# Antibody Fv variants against a Bacteroidota DUF2007 domain-containing protein

The target, a DUF2007 domain-containing protein from Bacteroidota, possibly a single domain of it: MKEDWVKVFESREILKTKLVEDALKQQGVESHILERPDSAIPSLGAATLYAPQDKAQKALEIIRTIDFSAVEED

The starting Fv: VH: QVQLVQSGAEVKKPGASVKVSCKASGYIYNSDVFHWVRQAPGQGLEWMGRILLLGADTKYAPRLQDRVTMTRDTSTSTVYMELSSLRSEDTAVYYCARHDLITSDFYWGQGTTVTVSS VL: DVVMTQSPLSLPVTLGQPASISCKSSQSVVYTNGINYLHWFQQRPGQSPRRLIYKASNRDSGVPDRFSGSGSGTDFTLKISRVEAEDVGVYYCMQNLKLRATFGQGTRLEIK

Predicted starting complex, target first:
């Protein structure tokens, strides 16, 4: 029974958010992506990643180690 | 641990294509980036592009973008680089390099010699 | 493109003496988290490249402690405190801050 899920990551670049989700999964941390297309301004959409509150600190530490440079847009 | 094994040397004529394979000894993951880097005889390293396994996302060097294609086959733990419309200037050793974005591990293949001559 | 400029391009060194290689980038290679995405590779004669230093100053596994990297932003240095015969080869810096990686032109180290 999962009580609280907290935001641990957000990006307008869905590929980054999916990379983070995969990284957390590899380290045994559950997570869930919530996509928010901005219907009024489509270019402002975002993908937000949530993790259980009791694993959020571990999630944030894993995220800090991820090399995002290879997936940055020009 | 065995890391990356590339396909064997190739001799091609101008105008042909070459497809070089790079096989990992273990599983490959969505967090893996495979770079392709070539080195002409006596020259430095030239980055050609990369494929991120997550979504088979590719980025190519602009000078090569019209001629290079990178693909993956996760069932065989293999990535491929295909270069078309070959010229004598494409004579080089072609390397794959694996970069795991999560572990920071970085490994090179042994290289594949491609010779383009008439 | 980020242009990486190495100096010197040829570096003859006496065994046991220190060596220093400079790498300058045309743009900052510092990411928003403060990390310098600048790496050093060694290519021994007839071999594939091998990473020595990643993110400016971190030694890769199995790299002797006589190798060290330093610098920030646009100016970086690879140092070898005491050159050994096995250090002969070409050294490259590389940035990968952007999706498109770029290499320096290489520094050939040899024993004089």
């Amino acid at each position: 029974m999962k009580e609280d899920w907290v935001k641990v990551f957000e990006s307008r670049e869905i590929l980054k958010t999916k990379l983070v989700e995969d990284a957390l999964k590899q380290q045994g941390v559950e997570s869930h992506i919530l996509e928010r297309p901005d219907s009024a301004i489509p270019s402002l959409g975002a993908a937000t990643l949530y993790a259980p509150q009791d694993k959020a600190q571990k999630a944030l530490e894993i995220i800090r180690t991820i090399d995002f440079s290879a997936v940055e847009e020009d | 641990q065995v890391q990356l094994v590339q396909s064997g040397a190739e001799v091609k004529k101008p105008g042909a294509s070459v497809k070089v394979s790079c096989k990992a000894s273990g599983y490959i993951y969505n967090s893996d980036v495979f770079h392709w880097v070539r080195q002409a005889p006596g020259q430095g390293l030239e980055w050609m592009g990369r494929i991120l396994l997550l979504g088979a996302d590719t980025k190519y060097a602009p000078r090569l973008q019209d001629r290079v294609t990178m693909t993956r086959d996760t069932s065989t733990s293999t990535v491929y680089m295909e270069l078309s419309s070959l010229r004598s200037e494409d004579t080089a050793v072609y390397y794959c390099a694996r970069h795991d974005l999560i572990t920071s591990d970085f490994y090179w293949g042994q290289g594949t010699t491609v010779t383009v001559s008439s | 493109d980020v242009v990486m400029t190495q100096s010197p391009l040829s570096l003859p060194v006496t065994l046991g003496q220190p060596a220093s290689i400079s790498c300058k980038s045309s743009q900052s290679v510092v990411y928003t988290n403060g990390i310098n995405y600048l790496h050093w590779f060694q290519q021994r004669p007839g071999q594939s490249p091998r990473r020595l230093i990643y993110k400016a100053s971190n030694r890769d596994s199995g790299v002797p402690d006589r190798f060290s990297g330093s610098g920030s932003g646009t100016d970086f240095t690879l140092k070898i405190s005491r050159v050994e015969a096995e250090d002969v080869g070409v050294y490259y810096c590389m940035q990968n801050l952007k999706l498109r990686a770029t290499f320096g032109q290489g520094t050939r180290l040899e024993i004089k």

The site had two parts. One was a helical face running from L15 to Q27, with L15, L19 and A23 set among polar and charged neighbours. The other was the C-terminal stretch from T65 to D74, where a short helical turn, F68 to V71, lay between D67 and an acidic tail. At the start, the heavy chain covered the helical face and reached across to D67 and A70, while the light chain lay along the C-terminal stretch.

Antibody residues carry H: for the heavy chain or L: for the light, and target residues have no prefix. Numbering is sequential along each chain. Each round edited the template, meaning the best design so far. All structures and outcomes came from computational prediction, and none was measured at the bench.

## Round 1: L:L97V

L:L97V, in CDR-L3, came out ahead in the prediction and became the template. Leucine had only grazed S69, and valine did the same, so the local contacts did not explain the gain. Farther away, H:L52 met V71, H:K59 met E73 and H:H99 met D67, while H:L101 drew away from A70 and L:Y37 from S69. The smaller residue may have let the Fv settle differently.

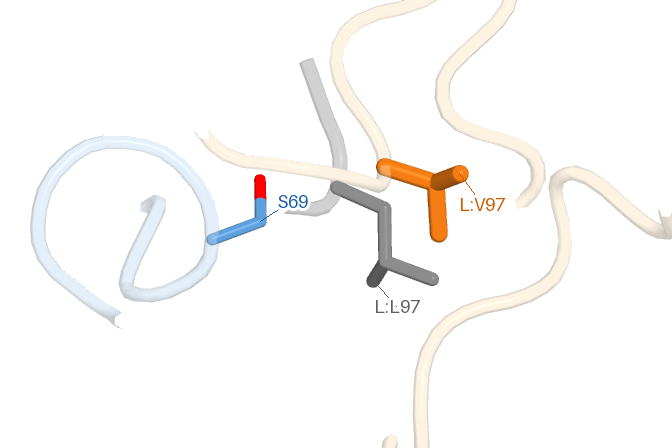
L:L97V beside S69, with the old side chain in gray, the new one in orange and the target in blue. The close-ups each come from a single predicted structure, whose polar contacts are dashed; the description keeps to bonds found in a majority of the models.

## Round 2: L:Y31I

L:Y31I, in CDR-L1, came out behind the template. Tyrosine had rested against F68, S69 and E72 and hydrogen-bonded to E72, whereas isoleucine kept only the packing with E72. The hydrogen bonds from H:S104 and L:Y37 to D67 also went. New contacts elsewhere with S69 and A70 apparently could not replace what the broad ring and its hydroxyl had supplied.

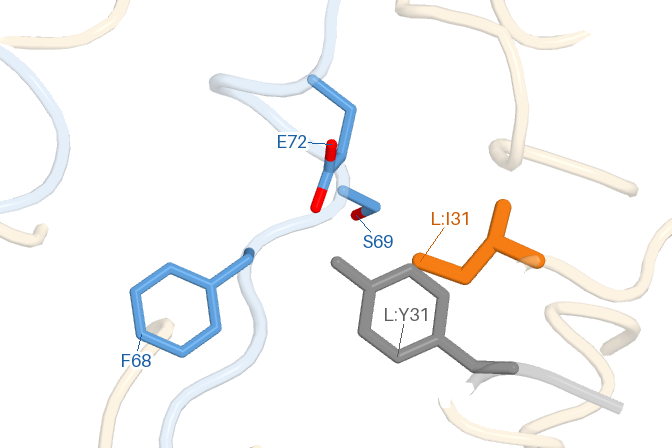
L:Y31I with target residues F68, S69 and E72.

## Round 3: L:Y37N

The prediction put L:Y37N, also in CDR-L1, behind. This tyrosine had both leaned on D67 and hydrogen-bonded to it, but the shorter asparagine bonded to S69 instead. H:H99 lost its own bond to D67, and H:L101 left L19. A polar group alone seemed insufficient here without the reach to engage D67.

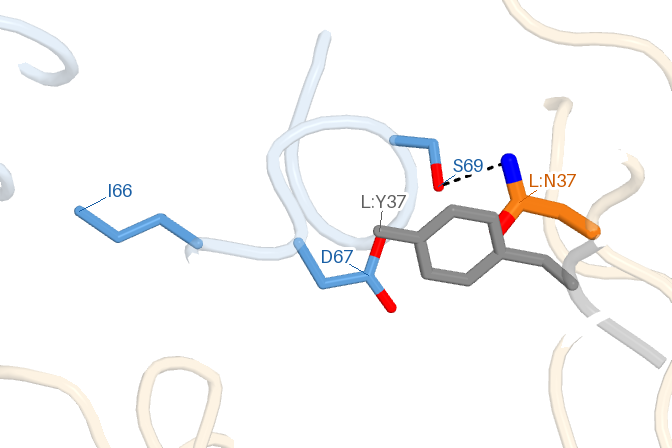
L:Y37N near I66, D67 and S69.

## Round 4: H:D57G

With H:D57G in CDR-H2, the design fell behind. Aspartate had lain against L15, and glycine made no lasting contact with the target. Across the interface, L:L99 lost its backbone hydrogen bond to S69. Removing the side chain probably cost some packing, and glycine may also have loosened the loop.

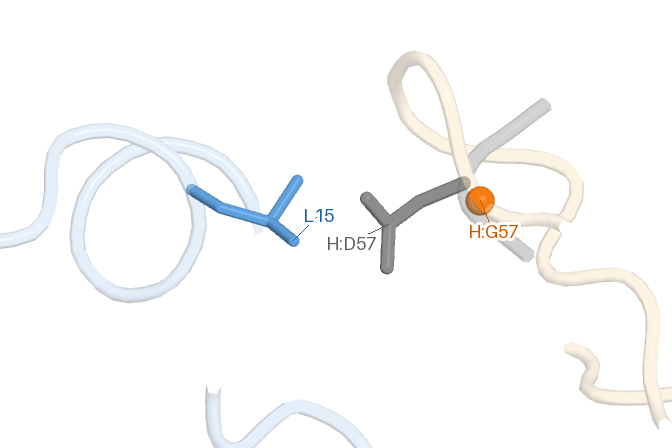
H:D57G next to L15.

## Round 5: H:L101H

H:L101H, in CDR-H3, came out far behind in the prediction. Leucine had linked the two parts of the site, with its side chain on L19 and its backbone hydrogen-bonded to that of D67. The variant could not be placed reliably on the target, leaving no new contacts to interpret. A polar, flat imidazole was plausibly a poor partner for L19.

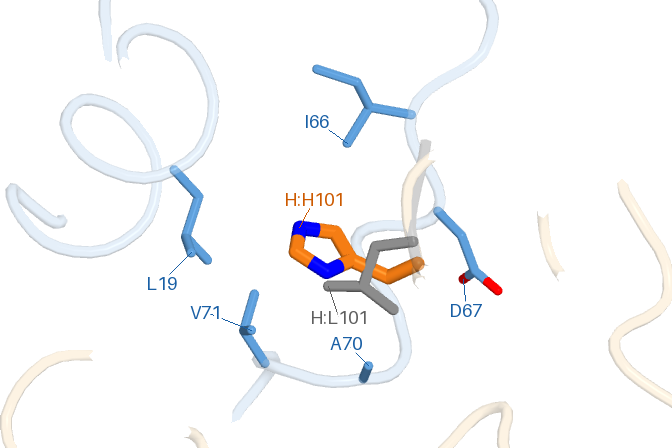
H:L101H among L19, I66, D67, A70 and V71.

## Round 6: H:K59H/L:N96D

The pair H:K59H/L:N96D finished behind the template. In CDR-H2, histidine replaced lysine's packing against E73 with a hydrogen bond, and in CDR-L3 aspartate kept asparagine's backbone hydrogen bond to S69. Nearby, L:L99 lost its hold on S69 and A70. Both edits made the Fv more negative opposite an acidic stretch, a possible cause, although their effects could not be separated.

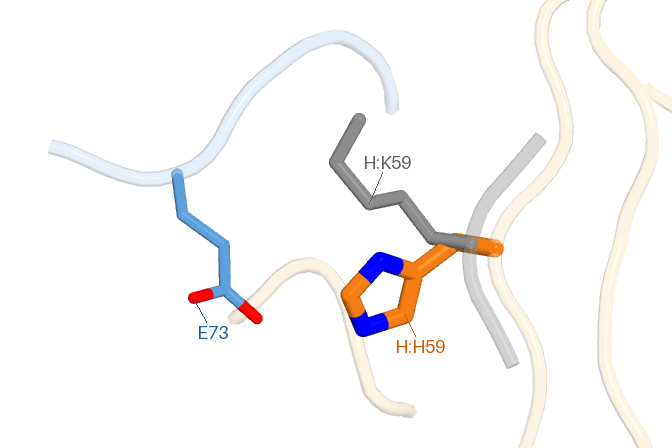
H:K59H facing E73.

## Round 7: H:L101K

H:L101K landed far behind in the prediction. As with histidine, the leucine's arrangement against L19 and D67 gave way to a complex too uncertain to read. Lysine offered a long aliphatic stem but ended in a charge, which is costly to bury. Together, the two variants suggested that this position needed a nonpolar side chain.

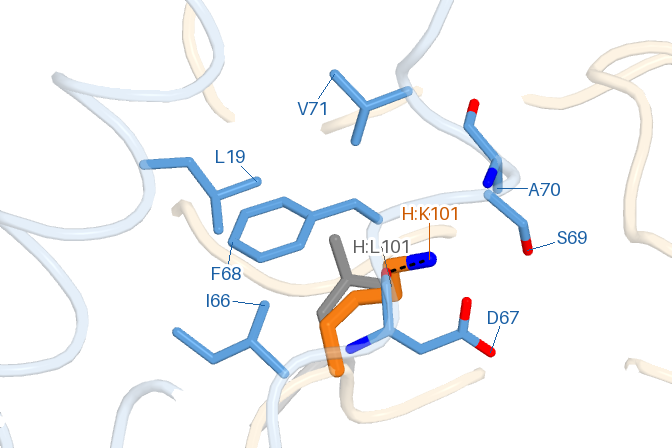
H:L101K with L19 and the stretch from I66 to V71.

## Round 8: L:L99A

L:L99A, in CDR-L3, came out ahead and was carried forward. Leucine had touched A70, V71 and E72 while its backbone bonded to that of S69. Alanine packed only against V71, but it kept the S69 bond and added a backbone-to-backbone bond with E72. Elsewhere, H:I102 gained a backbone hydrogen bond to T65. Trimming the side chain probably let the main chains approach more closely, which was worth more than the lost bulk.

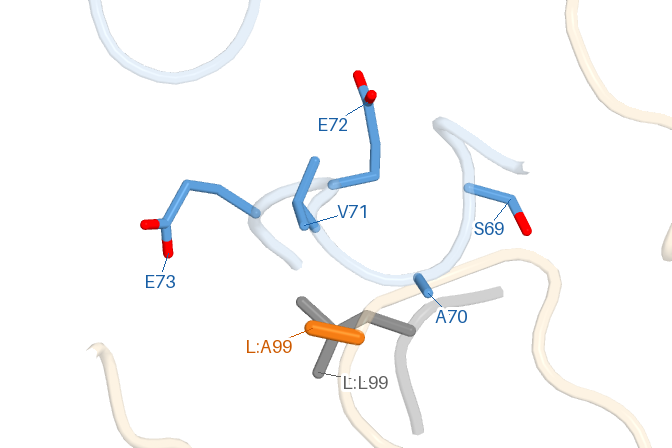
L:L99A along the target segment from S69 to E73.

## Round 9: H:S104T/L:Y31F

H:S104T/L:Y31F came out far behind the new template. In CDR-H3, serine had hydrogen-bonded to D67, which threonine hardly reached. In CDR-L1, phenylalanine preserved the ring's packing with F68, S69 and E72 but lacked the hydrogen bonds that tyrosine made to K16 and E72 in this template. The bond from H:I102 to T65 also disappeared. Each seemingly conservative edit removed polar contacts, so neither could be blamed alone.

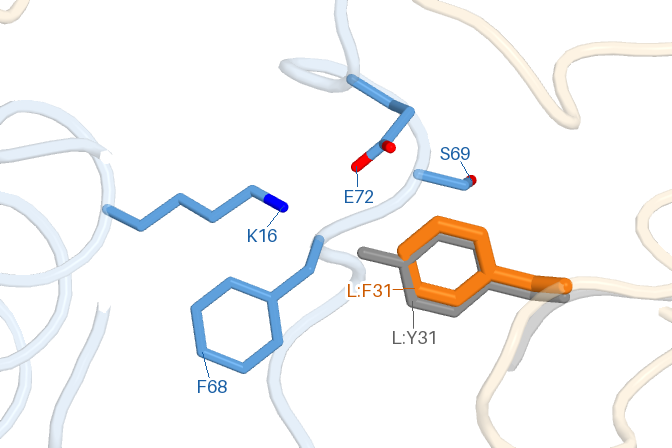
L:Y31F with K16, F68, S69 and E72.

## Round 10: H:L54F

The CDR-H2 edit H:L54F left the design far behind in the prediction. Leucine had fitted against L15, K18 and L19 on the helix. Phenylalanine held L15 and K18 but missed L19, and H:L101 came off both L19 and A70. Since both side chains were hydrophobic, shape was the likely problem: the larger, rigid ring may have propped the heavy chain away from L19.

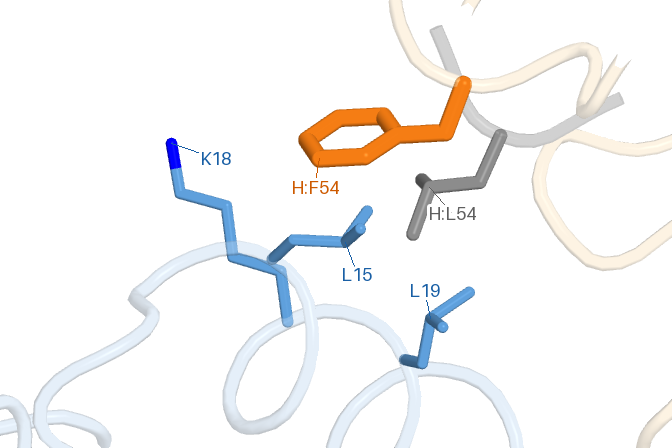
H:L54F against L15, K18 and L19.

## Round 11: H:R50Y

H:R50Y, in CDR-H2, came out far behind. Arginine had hydrogen-bonded to the backbone of A70, and with tyrosine the prediction settled on no dependable binding geometry. Arginine's long, positively charged side chain suited a backbone carbonyl in acidic surroundings, and tyrosine presumably could not fill that role.

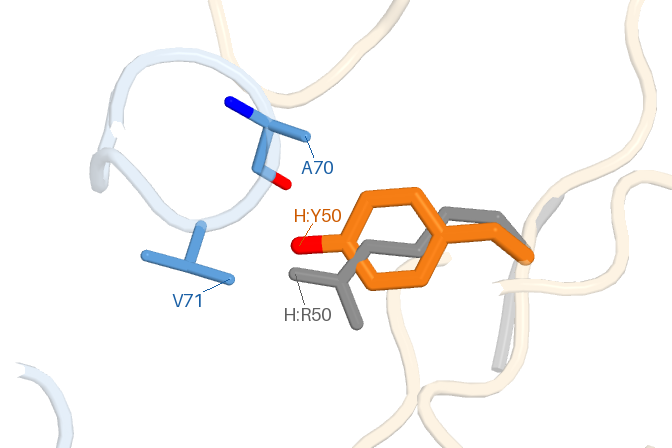
H:R50Y near A70 and V71, with the variant superimposed on the template's pose.

## Round 12: H:Y29F/L:K98N

H:Y29F/L:K98N moved ahead in the prediction, and both edits entered the template. In CDR-H1, phenylalanine lay on Q26 as tyrosine had. In CDR-L3, asparagine kept lysine's contacts with E72 and D74, while L:R100 stopped packing against D74. These contacts gave no clear reason for the gain, especially as a positive charge had been removed beside acidic residues, and neither edit was tested alone.

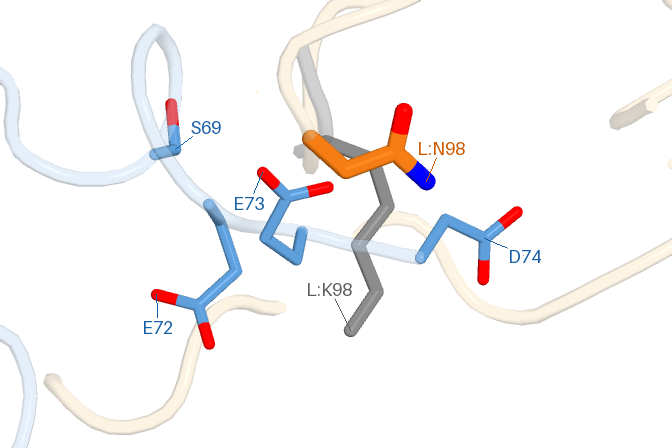
L:K98N with S69, E72, E73 and D74.

## Round 13: H:S31T

H:S31T, in CDR-H1, came out ahead and was kept. Serine had offered just a hydrogen bond to Q26. Threonine retained it and also nestled against L19, D22 and A23. H:I102 picked up Q26 as well, although H:L101 lost its packing with D67. The added methyl group probably filled spare room on the helix without sacrificing the polar contact.

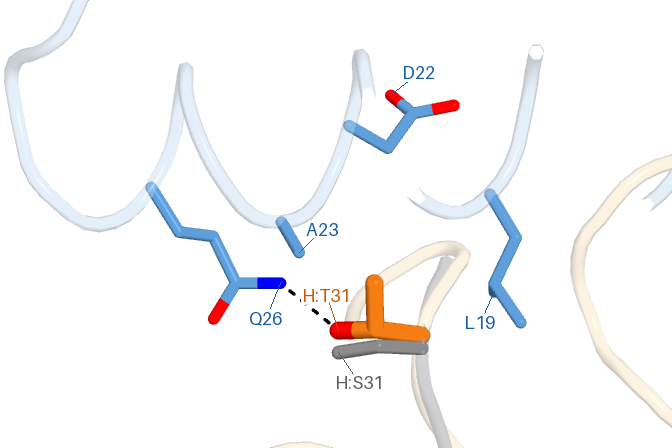
H:S31T beside L19, D22, A23 and Q26.

## Round 14: L:Y31K

L:Y31K fell behind the updated template. Lysine might have been expected to pair with E72, but it merely rested against it, giving up tyrosine's hydrogen bond and its contacts with F68 and S69. As with isoleucine, H:S104 and L:Y37 lost their bonds to D67. That repeated pattern suggested that the ring helped position the C-terminal stretch for its other partners.

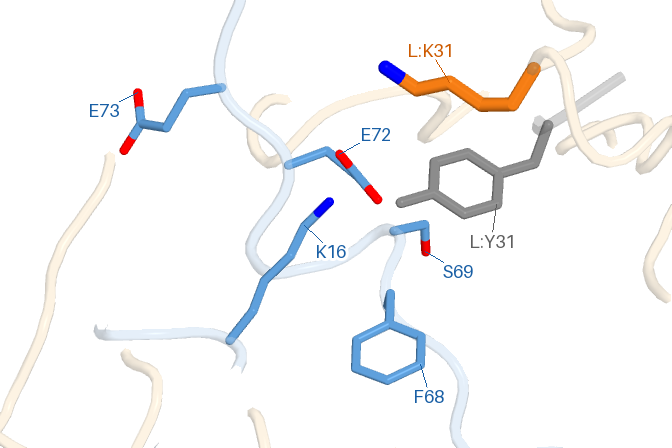
L:Y31K among K16, F68, S69, E72 and E73.

## Round 15: H:S104E

The prediction placed H:S104E far behind. Where serine had hydrogen-bonded to D67, glutamate brought a negative charge close to that aspartate, and H:I102 lost its bond to T65. Repulsion was a likely contributor. Threonine had also lost the D67 bond in its paired edit, so the position may have had little room for anything larger than serine.

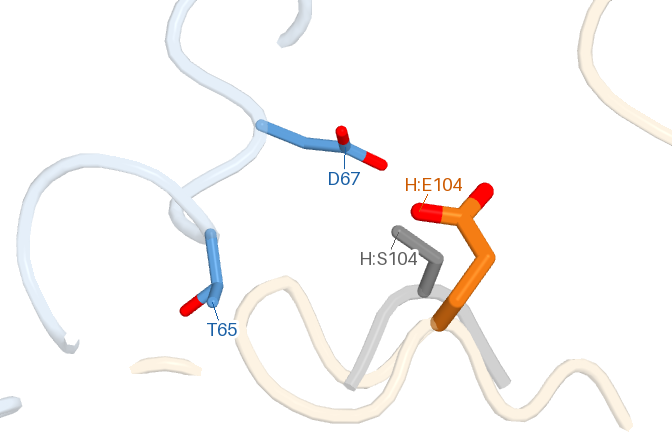
H:S104E near T65 and D67.

## Round 16: H:F29M

H:F29M came out about level with the template and was not carried forward. Methionine lay against Q26 just as phenylalanine, and tyrosine before it, had done. This CDR-H1 contact apparently did not require an aromatic ring.

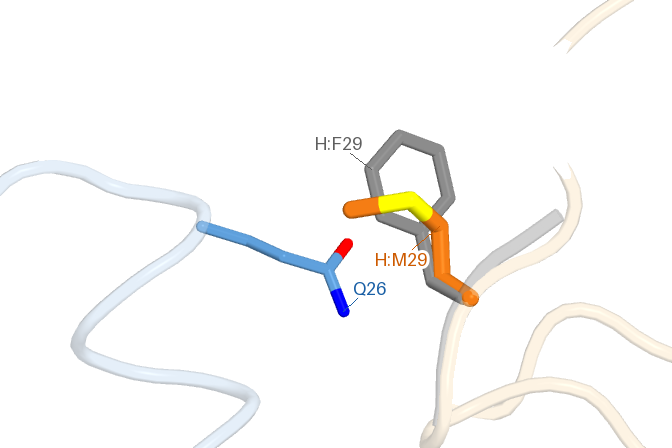
H:F29M next to Q26.

## The final design

The best design overall was the template from round 13, carrying H:Y29F/H:S31T/L:L97V/L:K98N/L:L99A. It came out far ahead of the start in the prediction, with a confidently modelled interface.

Its sequence: VH: QVQLVQSGAEVKKPGASVKVSCKASGYIFNTDVFHWVRQAPGQGLEWMGRILLLGADTKYAPRLQDRVTMTRDTSTSTVYMELSSLRSEDTAVYYCARHDLITSDFYWGQGTTVTVSS VL: DVVMTQSPLSLPVTLGQPASISCKSSQSVVYTNGINYLHWFQQRPGQSPRRLIYKASNRDSGVPDRFSGSGSGTDFTLKISRVEAEDVGVYYCMQNVNARATFGQGTRLEIK

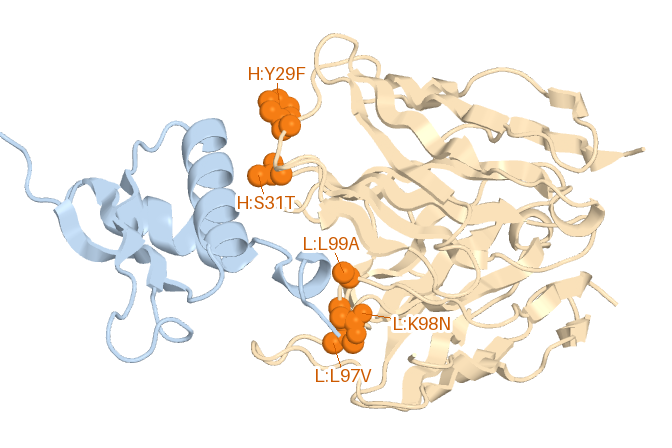
The whole final complex, with the target in pale blue, the Fv in pale orange and side chains that differ from the start as orange spheres.

## What this target wants from a binder

On the helical face, the predictions favored closely fitting aliphatic groups around L19: leucines at H:54 and H:101, and a threonine at H:31 that also hydrogen-bonded to Q26. H:29 was more permissive, accepting phenylalanine or methionine.

Along the C-terminal stretch, they favored well-placed hydrogen-bond donors. In the final model, D67 was held by H:H99, H:S104 and L:Y37, with a salt bridge from L:K55, while H:K59 and L:R100 paired with E73 and D74. Tyrosine at L:31 supplied both a ring and a bond to E72. The target's backbone was engaged by arginine at H:50 and by the CDR-L3 main chain, where alanine at L:99 and valine at L:97 did better than leucine.

The predictions disfavored polar or charged residues at H:101, an aromatic ring at H:50 or H:54, glycine at H:57, replacement of either contacting CDR-L1 tyrosine, and a negative charge beside D67.